Client: The target is a phage tail protein from Actinobacillus, possibly just one domain of it.

Target sequence: MALKTLPWCPQPGYTVEEEPRRKVLNYGNGYQQRIEDGINTLLRKYSVTYKIKNNESAQFRSFMKEHGGVRAFYFKDVALGGELVKVVCTKFPRQAGKTYTIFTCEFEEVV

Starting minibinder: SRRARAEAIADEFEDLLQEVFRAKSAGEIRRAQRMLERLLRRIRREGFRIHELIDRGQLRMFRETAAEKLANQ

Co-folded model of the target and the binder:
Amino acid sequence: MALKTLPWCPQPGYTVEEEPRRKVLNYGNGYQQRIEDGINTLLRKYSVTYKIKNNESAQFRSFMKEHGGVRAFYFKDVALGGELVKVVCTKFPRQAGKTYTIFTCEFEEVV
Amino acid sequence: SRRARAEAIADEFEDLLQEVFRAKSAGEIRRAQRMLERLLRRIRREGFRIHELIDRGQLRMFRETAAEKLANQ
Repeated sequence: MALKTLPWCPQPGYTVEEEPRRKVLNYGNGYQQRIEDGINTLLRKYSVTYKIKNNESAQFRSFMKEHGGVRAFYFKDVALGGELVKVVCTKFPRQAGKTYTIFTCEFEEVV
Repeated sequence: SRRARAEAIADEFEDLLQEVFRAKSAGEIRRAQRMLERLLRRIRREGFRIHELIDRGQLRMFRETAAEKLANQ
């Protein structure tokens, strides 16, 4: 089934982090070895703010609920010229304002 | 005041930006483009520099998103 694209543009200046992945192997003799996760070691994490008009905030929240933190969607990364990045949203707390609700989202890139 | 006018303009741009991101028809896209051009003229007429009020990356994204969606119509 085709993934949806988040149809709102983020506020500028969001943070992007890239984290190496690694595994720890335990042997039966008590010996441990750290190894690099050699398949894809640099996945992006985003801390992104959305300024959403109050009459659309329910739609934004519904989009995030529909994906439940496990179903991926495309995020249009303004800082990378609009590259579509496949992400899951792990948190989307909100703060209601007079005209806008501010969603502060955490996205994790997935393969 | 100057600050109040700047804030109103910034809010209008934010609305247009989200309109183009949500737009599903060529008519909606072209309307948003016309409104952006009016807003840019208003910015200059009121004595502001464009990028004093509008983020360069977001303006680029507006234009690229509009063009991409029109090309796909």

Consultant: The structures and binding effects we discuss come from structure prediction, so they are presumably reasonable estimates, but none is a measurement.

Client: What happens if the binder takes F21I and T65A together?

Consultant: The variant is predicted to bind more weakly. Phe21, on the binder's first helix, rests against the target's Pro7, Trp8, Cys9 and Lys76, while Thr65, on the third helix, hydrogen-bonds to that lysine. The replacements remove an aromatic ring and a hydroxyl, and the binder can no longer be placed reliably. Either could be responsible. The starting design remains the current lead.

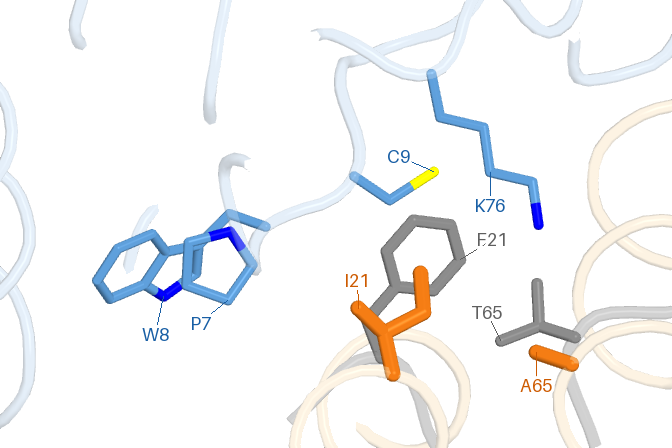
F21I and T65A near target Pro7, Trp8, Cys9 and Lys76, with old side chains in gray, new ones in orange and target residues in blue. These views use one predicted model apiece and draw its polar contacts as dashes; some don't hold up in repeat predictions, and the text doesn't count them.

Client: What about M61Y with T65L, both on the third helix?

Consultant: That is a predicted gain, and both carry forward into the current lead. Met61 touched the target's Lys76, Val78 and Gly82; Tyr61 lies against Cys9, Pro12 and Val78. Leu65 gives up threonine's hydrogen bond for contact with target Val78, so nonpolar packing may help here. The binder also shifts: its Asp11 leaves target Lys51 to hydrogen-bond with Tyr100, and its Glu14 takes over the Lys51 salt bridge. Neither replacement can take sole credit.

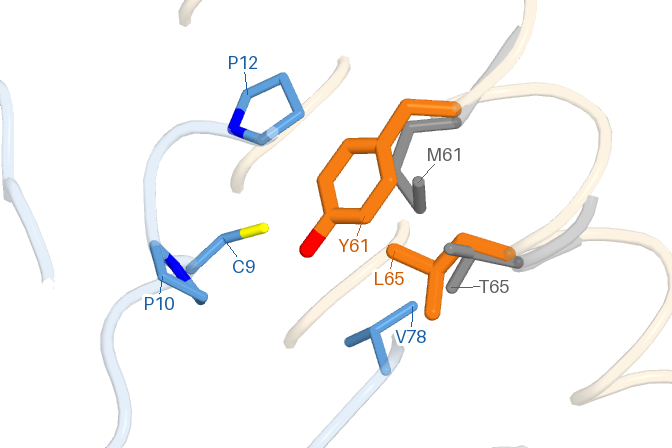
M61Y and T65L near target Cys9, Pro10, Pro12 and Val78, with the old binder laid onto the new pose.

Client: How does F21V do on that background?

Consultant: It brings a large predicted loss. The binder's Phe21 spans the target loop from Pro7 to Pro10 and reaches Lys76. With valine there is no dependable binding arrangement, probably because such a short, branched side chain cannot cover the same surface. Phe21 stays.

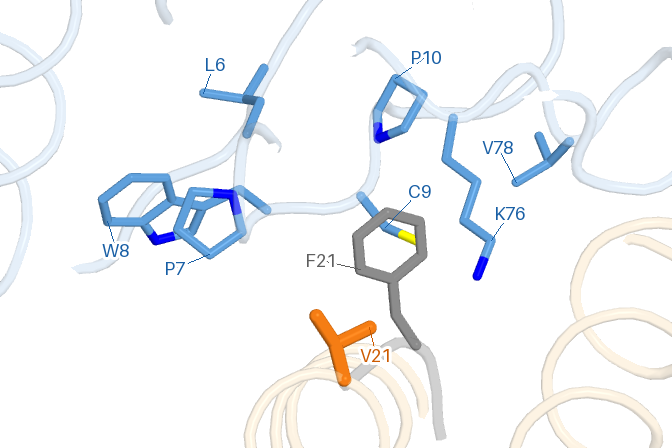
F21V beside the target's Leu6 to Pro10 stretch, Lys76 and Val78.

Client: And L65K with E68D, further along the third helix?

Consultant: Weaker binding is predicted, so neither is kept. Leu65 touched target Val78, whereas Lys65 puts a positive charge near target Lys76, which is likely to repel it. Glu68 only grazed the target's Lys76, Gly81 and Gly82, and the shorter aspartate makes no lasting contact. The binder's Glu14 also loses its salt bridge to target Lys51.

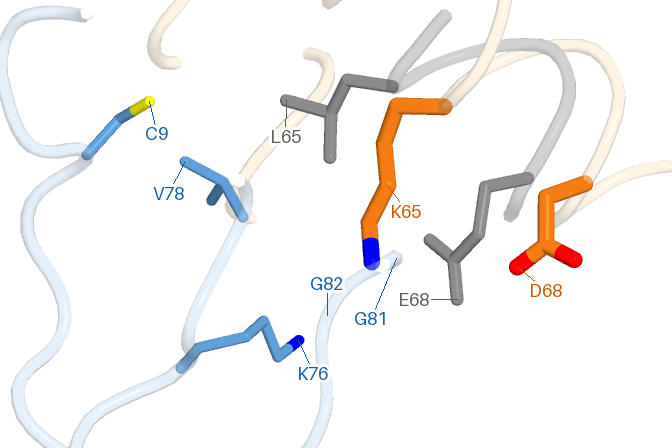
L65K and E68D near target Lys76, Val78, Gly81 and Gly82.

Client: Suppose the first helix gets E14Y and R22Y.

Consultant: The variant is predicted to bind far more weakly and is set aside. Glu14 formed a salt bridge with target Lys51. Arg22 formed one with target Glu56 and hydrogen-bonded to the backbone of target Pro7. Neutral tyrosines cannot supply those charge pairings, which may be why the binder's position becomes uncertain.

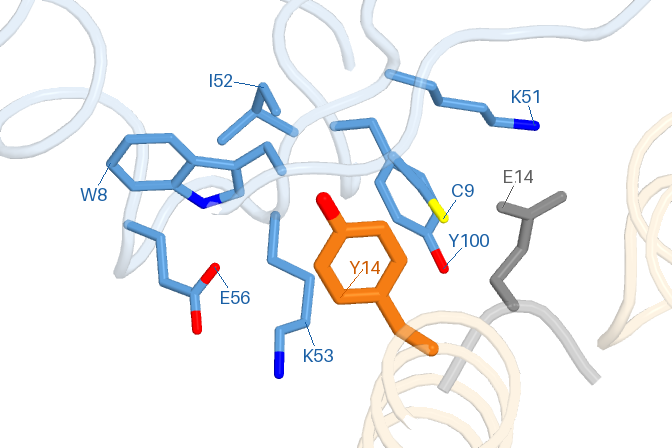
E14Y with the nearby target residues, including Lys51, Lys53 and Tyr100.

Client: What do E14K and E68F do together?

Consultant: They give a large predicted loss, with no trustworthy model of the complex. Lys14 reverses the charge that paired with target Lys51, while Phe68 puts a bulky ring where glutamate brushed target Lys76. Repulsion at position 14 is plausible, though the effects cannot be separated. The current lead keeps both glutamates.

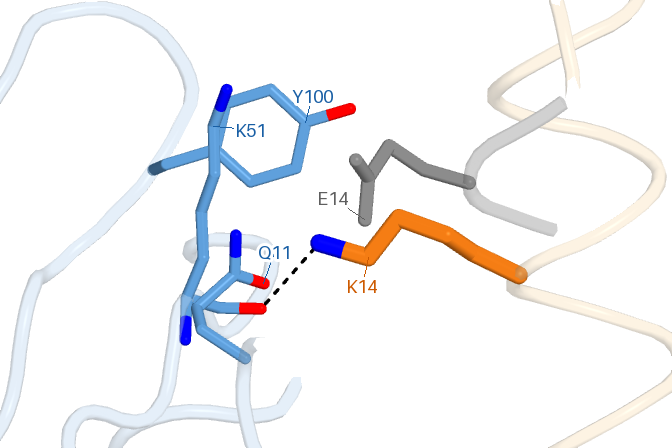
E14K near target Gln11, Lys51 and Tyr100.

Client: What does Y61N do on its own?

Consultant: This variant is predicted to bind much more tightly and becomes the current lead. Tyr61 touched the target's Cys9, Pro12 and Val78, and Asn61 retains only Val78. Elsewhere, the binder's Phe21 now reaches target Val78, and its Leu65 meets target Lys76. A smaller residue may let these neighbors settle closer, but the contacts do not fully explain so large a change.

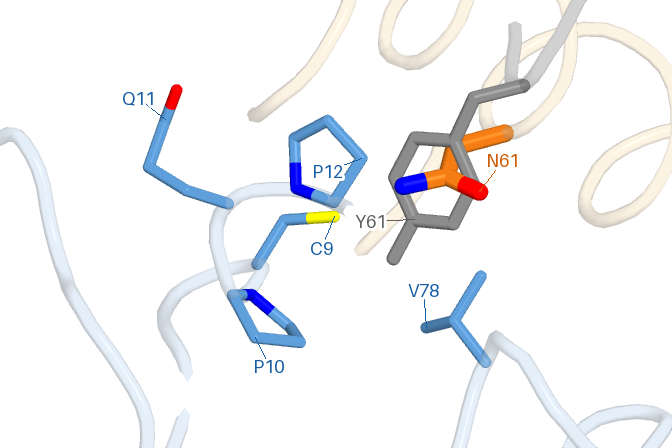
Y61N beside the target's Cys9 to Pro12 stretch and Val78.

Client: How about E64K and K69H, also on the third helix?

Consultant: Predicted binding is essentially unchanged, and the current lead stays. Glu64 skims target Val78, and Lys64 skims Val78 and Ala79. Position 69 only brushes target Lys76, whether it holds lysine or histidine. Both seem peripheral enough to tolerate these changes in charge.

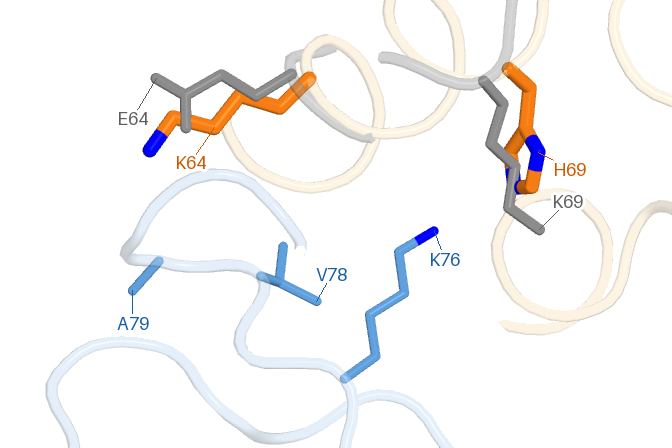
E64K and K69H near target Lys76, Val78 and Ala79.

Client: Back on the first helix, what about D15G with Q18R?

Consultant: Much weaker binding is predicted, and the pair is dropped. Asp15 made a salt bridge with target Lys53. Gln18 lay against target Trp8 and Cys9, hydrogen-bonding to the Cys9 backbone. The variant cannot be positioned with confidence. Glycine removes a charge and tends to loosen helices, while arginine may be too long for glutamine's place.

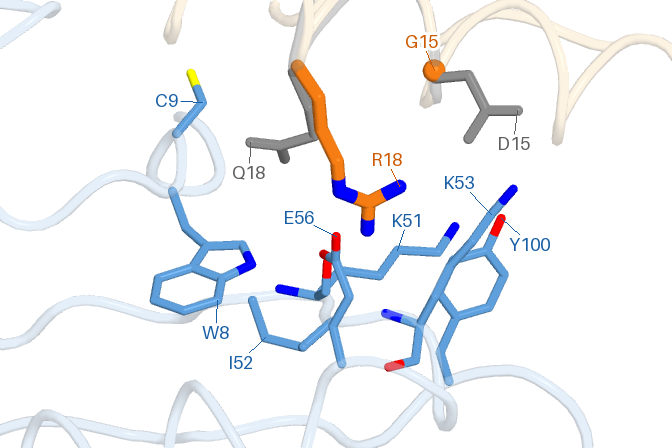
Q18R and D15G near target Trp8, Cys9 and Lys53, with the variant laid onto the earlier design's pose.

Client: What comes of N61A plus E68D?

Consultant: A large predicted loss, so the current lead is retained. Ala61 loses asparagine's contact with target Val78. Glu68, which in the current lead forms a salt bridge with target Lys76, becomes an aspartate that merely grazes Gly81. Both may simply be too short. The contacts from binder Glu14 to target Lys51 and from binder Leu65 to target Lys76 also disappear.

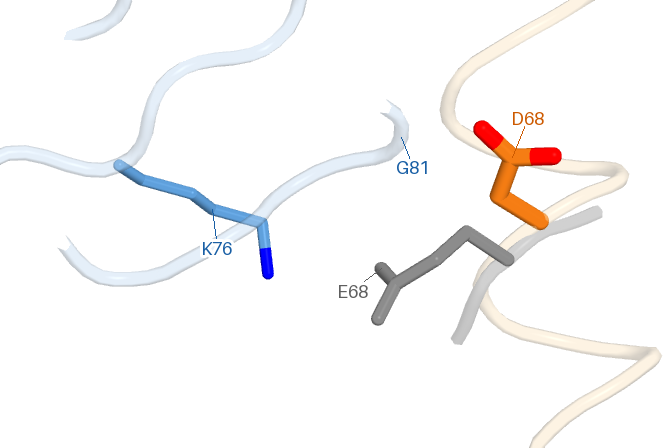
E68D near target Lys76 and Gly81.

Client: And F21V combined with N61M?

Consultant: This variant is predicted to bind far more weakly and is not kept. Phe21 covered the target's Pro7 to Pro10, Lys76 and Val78, and Asn61 touched Val78. No reliable arrangement emerges after the replacements. F21V alone had that effect earlier, so little can be said about methionine.

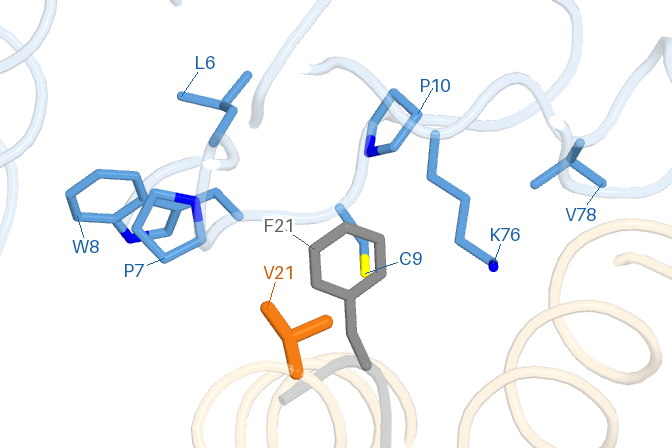
F21V with the target's Leu6 to Pro10 stretch, Lys76 and Val78.

Client: What if position 21 stays aromatic, with F21Y?

Consultant: The predicted loss is large, and Phe21 stays. Tyrosine touches the same target residues and adds a hydrogen bond to the backbone of Trp8. However, the binder's Glu14 loses target Lys51, and its Asn61 loses target Val78. Accommodating the hydroxyl may nudge the binder out of register, costing more than the new bond returns.

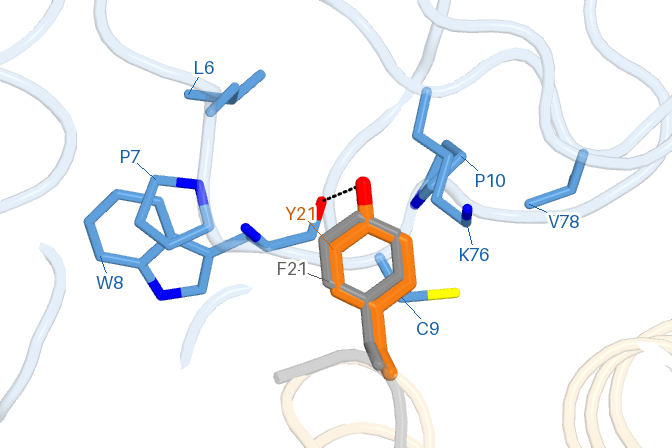
F21Y beside target Pro7, Trp8, Cys9, Pro10, Lys76 and Val78.

Client: How does E68W fare?

Consultant: Binding is predicted to be much weaker, so it is discarded. Tryptophan lies against target Gly81 and hydrogen-bonds to its backbone, but glutamate's salt bridge to target Lys76 is gone, as is the contact between binder Leu65 and that lysine. This spot appears to value negative charge over added surface.

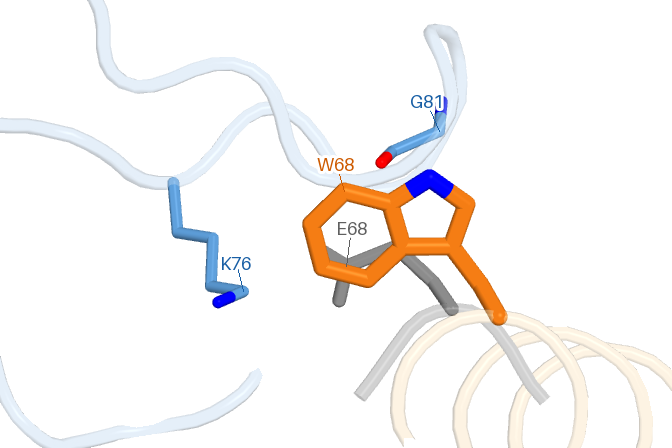
E68W near target Lys76 and Gly81.

Client: And F21W together with E68D?

Consultant: That pair gives a large predicted loss and is not carried forward. Trp21 keeps phenylalanine's partners and hydrogen-bonds to the backbone of target Trp8. Asp68 loses the salt bridge to target Lys76 and finds no stable partner. Binder Glu14 also loses its salt bridge, and Leu65 its contact with target Lys76. The larger ring, the shorter acid or both could be responsible.

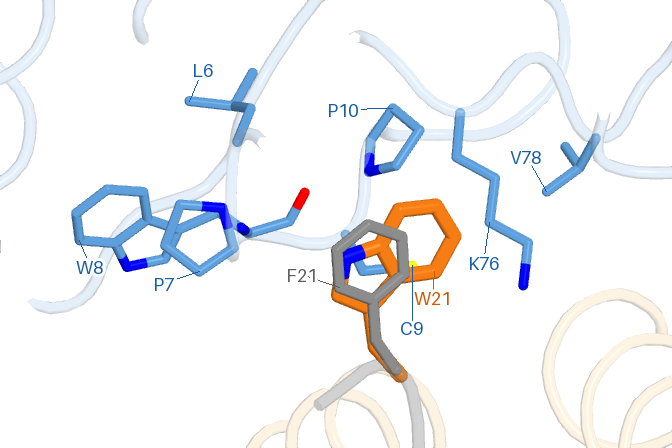
F21W beside target Pro7, Trp8, Cys9, Pro10, Lys76 and Val78.

Client: What about F13Y on the first helix, with N61Y?

Consultant: Tighter binding is predicted, and this becomes the current lead. Asn61 touched only target Val78; Tyr61 also covers the target's Cys9 to Pro12 and hydrogen-bonds to the Pro10 backbone. Binder Glu14 gains a hydrogen bond to target Gln11, although Phe21 loses target Pro10 and Leu65 loses target Lys76.

Position 13 has no persistent target contact with either ring. Yet Tyr61 did much worse than asparagine when Phe13 was present, so tyrosine is not simply superior at 61. Tyr13 may indirectly alter how the helices sit, but the contacts do not establish that.

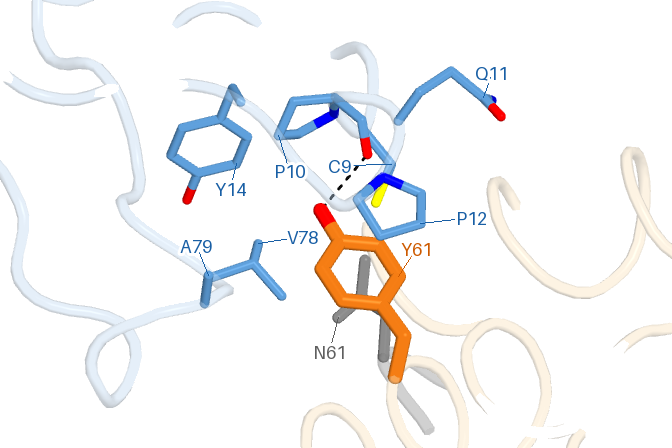
N61Y beside the target's Cys9 to Pro12 stretch, Tyr14, Val78 and Ala79.

Client: From there, what does Y61M do?

Consultant: It is a predicted loss, so Tyr61 stays. Methionine still touches the target's Gln11, Pro12 and Val78, but gives up Cys9, Pro10 and the backbone hydrogen bond. On this background, the ring and its hydroxyl seem to suit the target loop better than a flexible nonpolar chain.

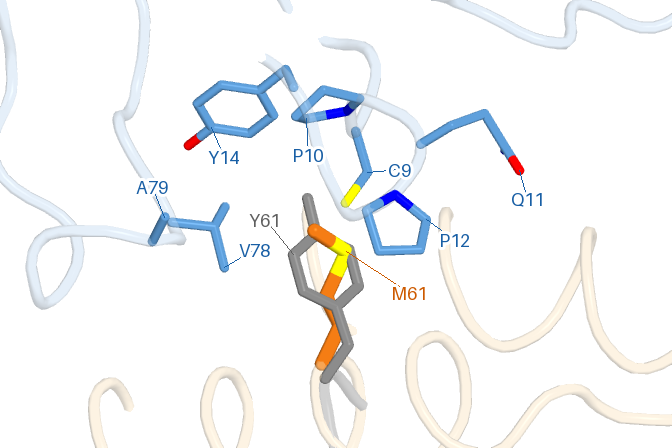
Y61M beside the target's Cys9 to Pro12 stretch, Tyr14, Val78 and Ala79.

Client: And E68Y?

Consultant: The variant is predicted to bind more weakly and is left behind. Glu68 paired with target Lys76 and lay against Gly81 and Gly82; tyrosine keeps only Gly81. Binder Phe21 regains target Pro10, but binder Lys69 now sits near target Lys76. An attraction has probably been exchanged for a repulsion.

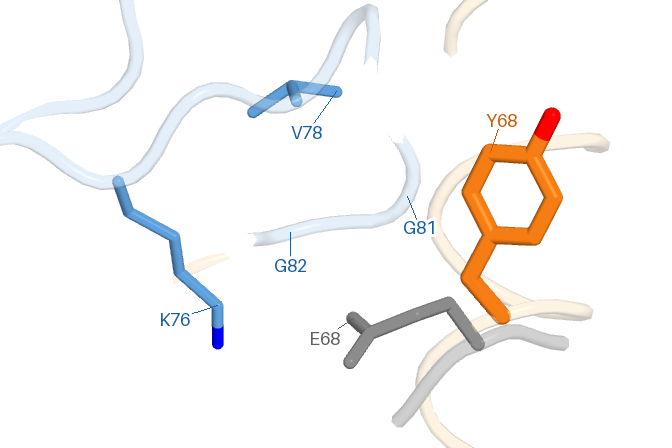
E68Y near target Lys76, Val78, Gly81 and Gly82.

Client: What about E14Y by itself?

Consultant: The result is a predicted loss, and Glu14 remains. Tyrosine touches the target's Lys51, Lys53 and Tyr100 and hydrogen-bonds to the Lys51 backbone. It forfeits glutamate's salt bridge to Lys51 and hydrogen bond to Gln11. Binder Phe21 picks up target Pro10, but Gln18 stops nestling against target Trp8 and Cys9. The new ring contacts apparently do not make up the difference.

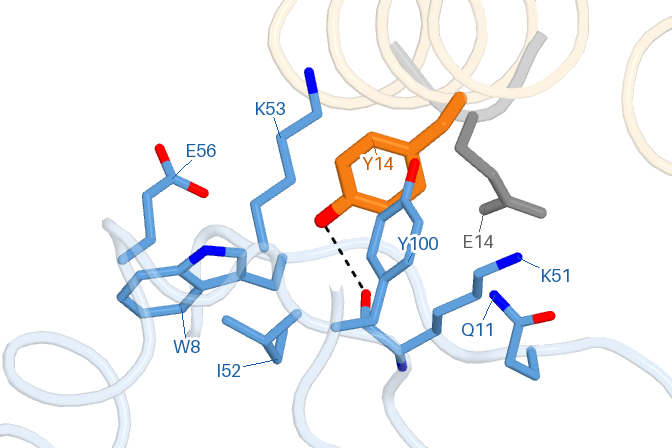
E14Y near target Gln11, Lys51, Lys53 and Tyr100.

Client: And F21V in the current lead?

Consultant: Far weaker binding is predicted, so it is not adopted. Phe21 rests on the target's Pro7, Trp8, Cys9, Lys76 and Val78, and valine again leaves the binder without a credible placement. The changes accumulated elsewhere do not seem to lessen the need for that ring.

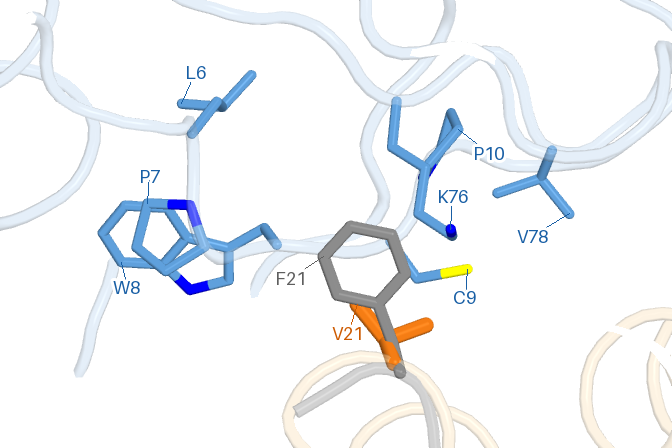
F21V near target Pro7, Trp8, Cys9, Lys76 and Val78, with the variant laid onto the earlier design's pose.

Client: Which design comes out best overall?

Consultant: The current lead, which differs from the start by F13Y, M61Y and T65L. It is predicted to bind much more tightly than the starting design, and its interface is modelled with confidence.

Final sequence: SRRARAEAIADEYEDLLQEVFRAKSAGEIRRAQRMLERLLRRIRREGFRIHELIDRGQLRYFRELAAEKLANQ

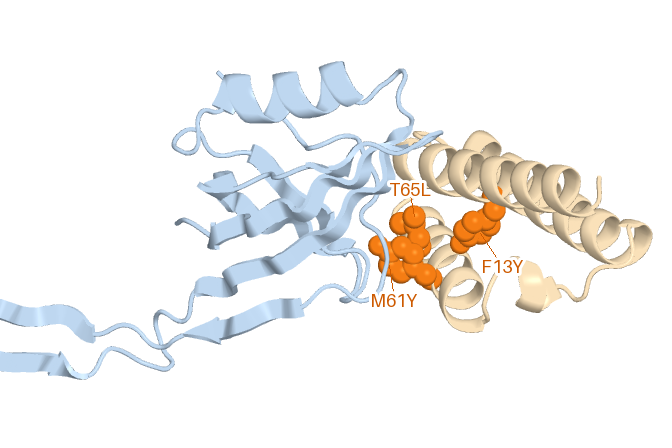
The whole final complex, with the target in pale blue, the binder in pale orange and the side chains that differ from the start as orange spheres.

Client: So what does this target want from a binder?

Consultant: The predictions favor a nonpolar center held by the first and third helices. Phenylalanine at binder position 21 covers the target's Pro7 to Cys9, Lys76 and Val78. Binder Leu17 and Gln18 lie against target Cys9, with the glutamine hydrogen-bonding to its backbone, and Leu65 meets target Val78. Position 61 depends on context: asparagine is favored over tyrosine with Phe13, while the best design combines Tyr13 with a Tyr61 lying along the target's Cys9 to Pro12. Binder Gln58 also contacts that loop.

Around this center, the predictions favor complementary charges. The binder's Glu14, Asp15 and Glu68 pair with target Lys51, Lys53 and Lys76, respectively. Its Arg22 pairs with target Glu56, and its Asp11 hydrogen-bonds to target Tyr100. Evidence is most direct for the glutamates, since Asp15, Gln18 and Arg22 were changed only in pairs, and Asp11, Leu17 and Gln58 not at all. Binder positions 64 and 69 appear tolerant.

The predictions argue against valine or tyrosine at 21 and against aromatic rings in place of Glu14 or Glu68, even when these add a hydrogen bond. With less certainty, because the changes came in pairs, they also disfavor isoleucine or tryptophan at 21, shortening Glu68 to aspartate, and placing lysine at 14 or 65, opposite the target's own lysines.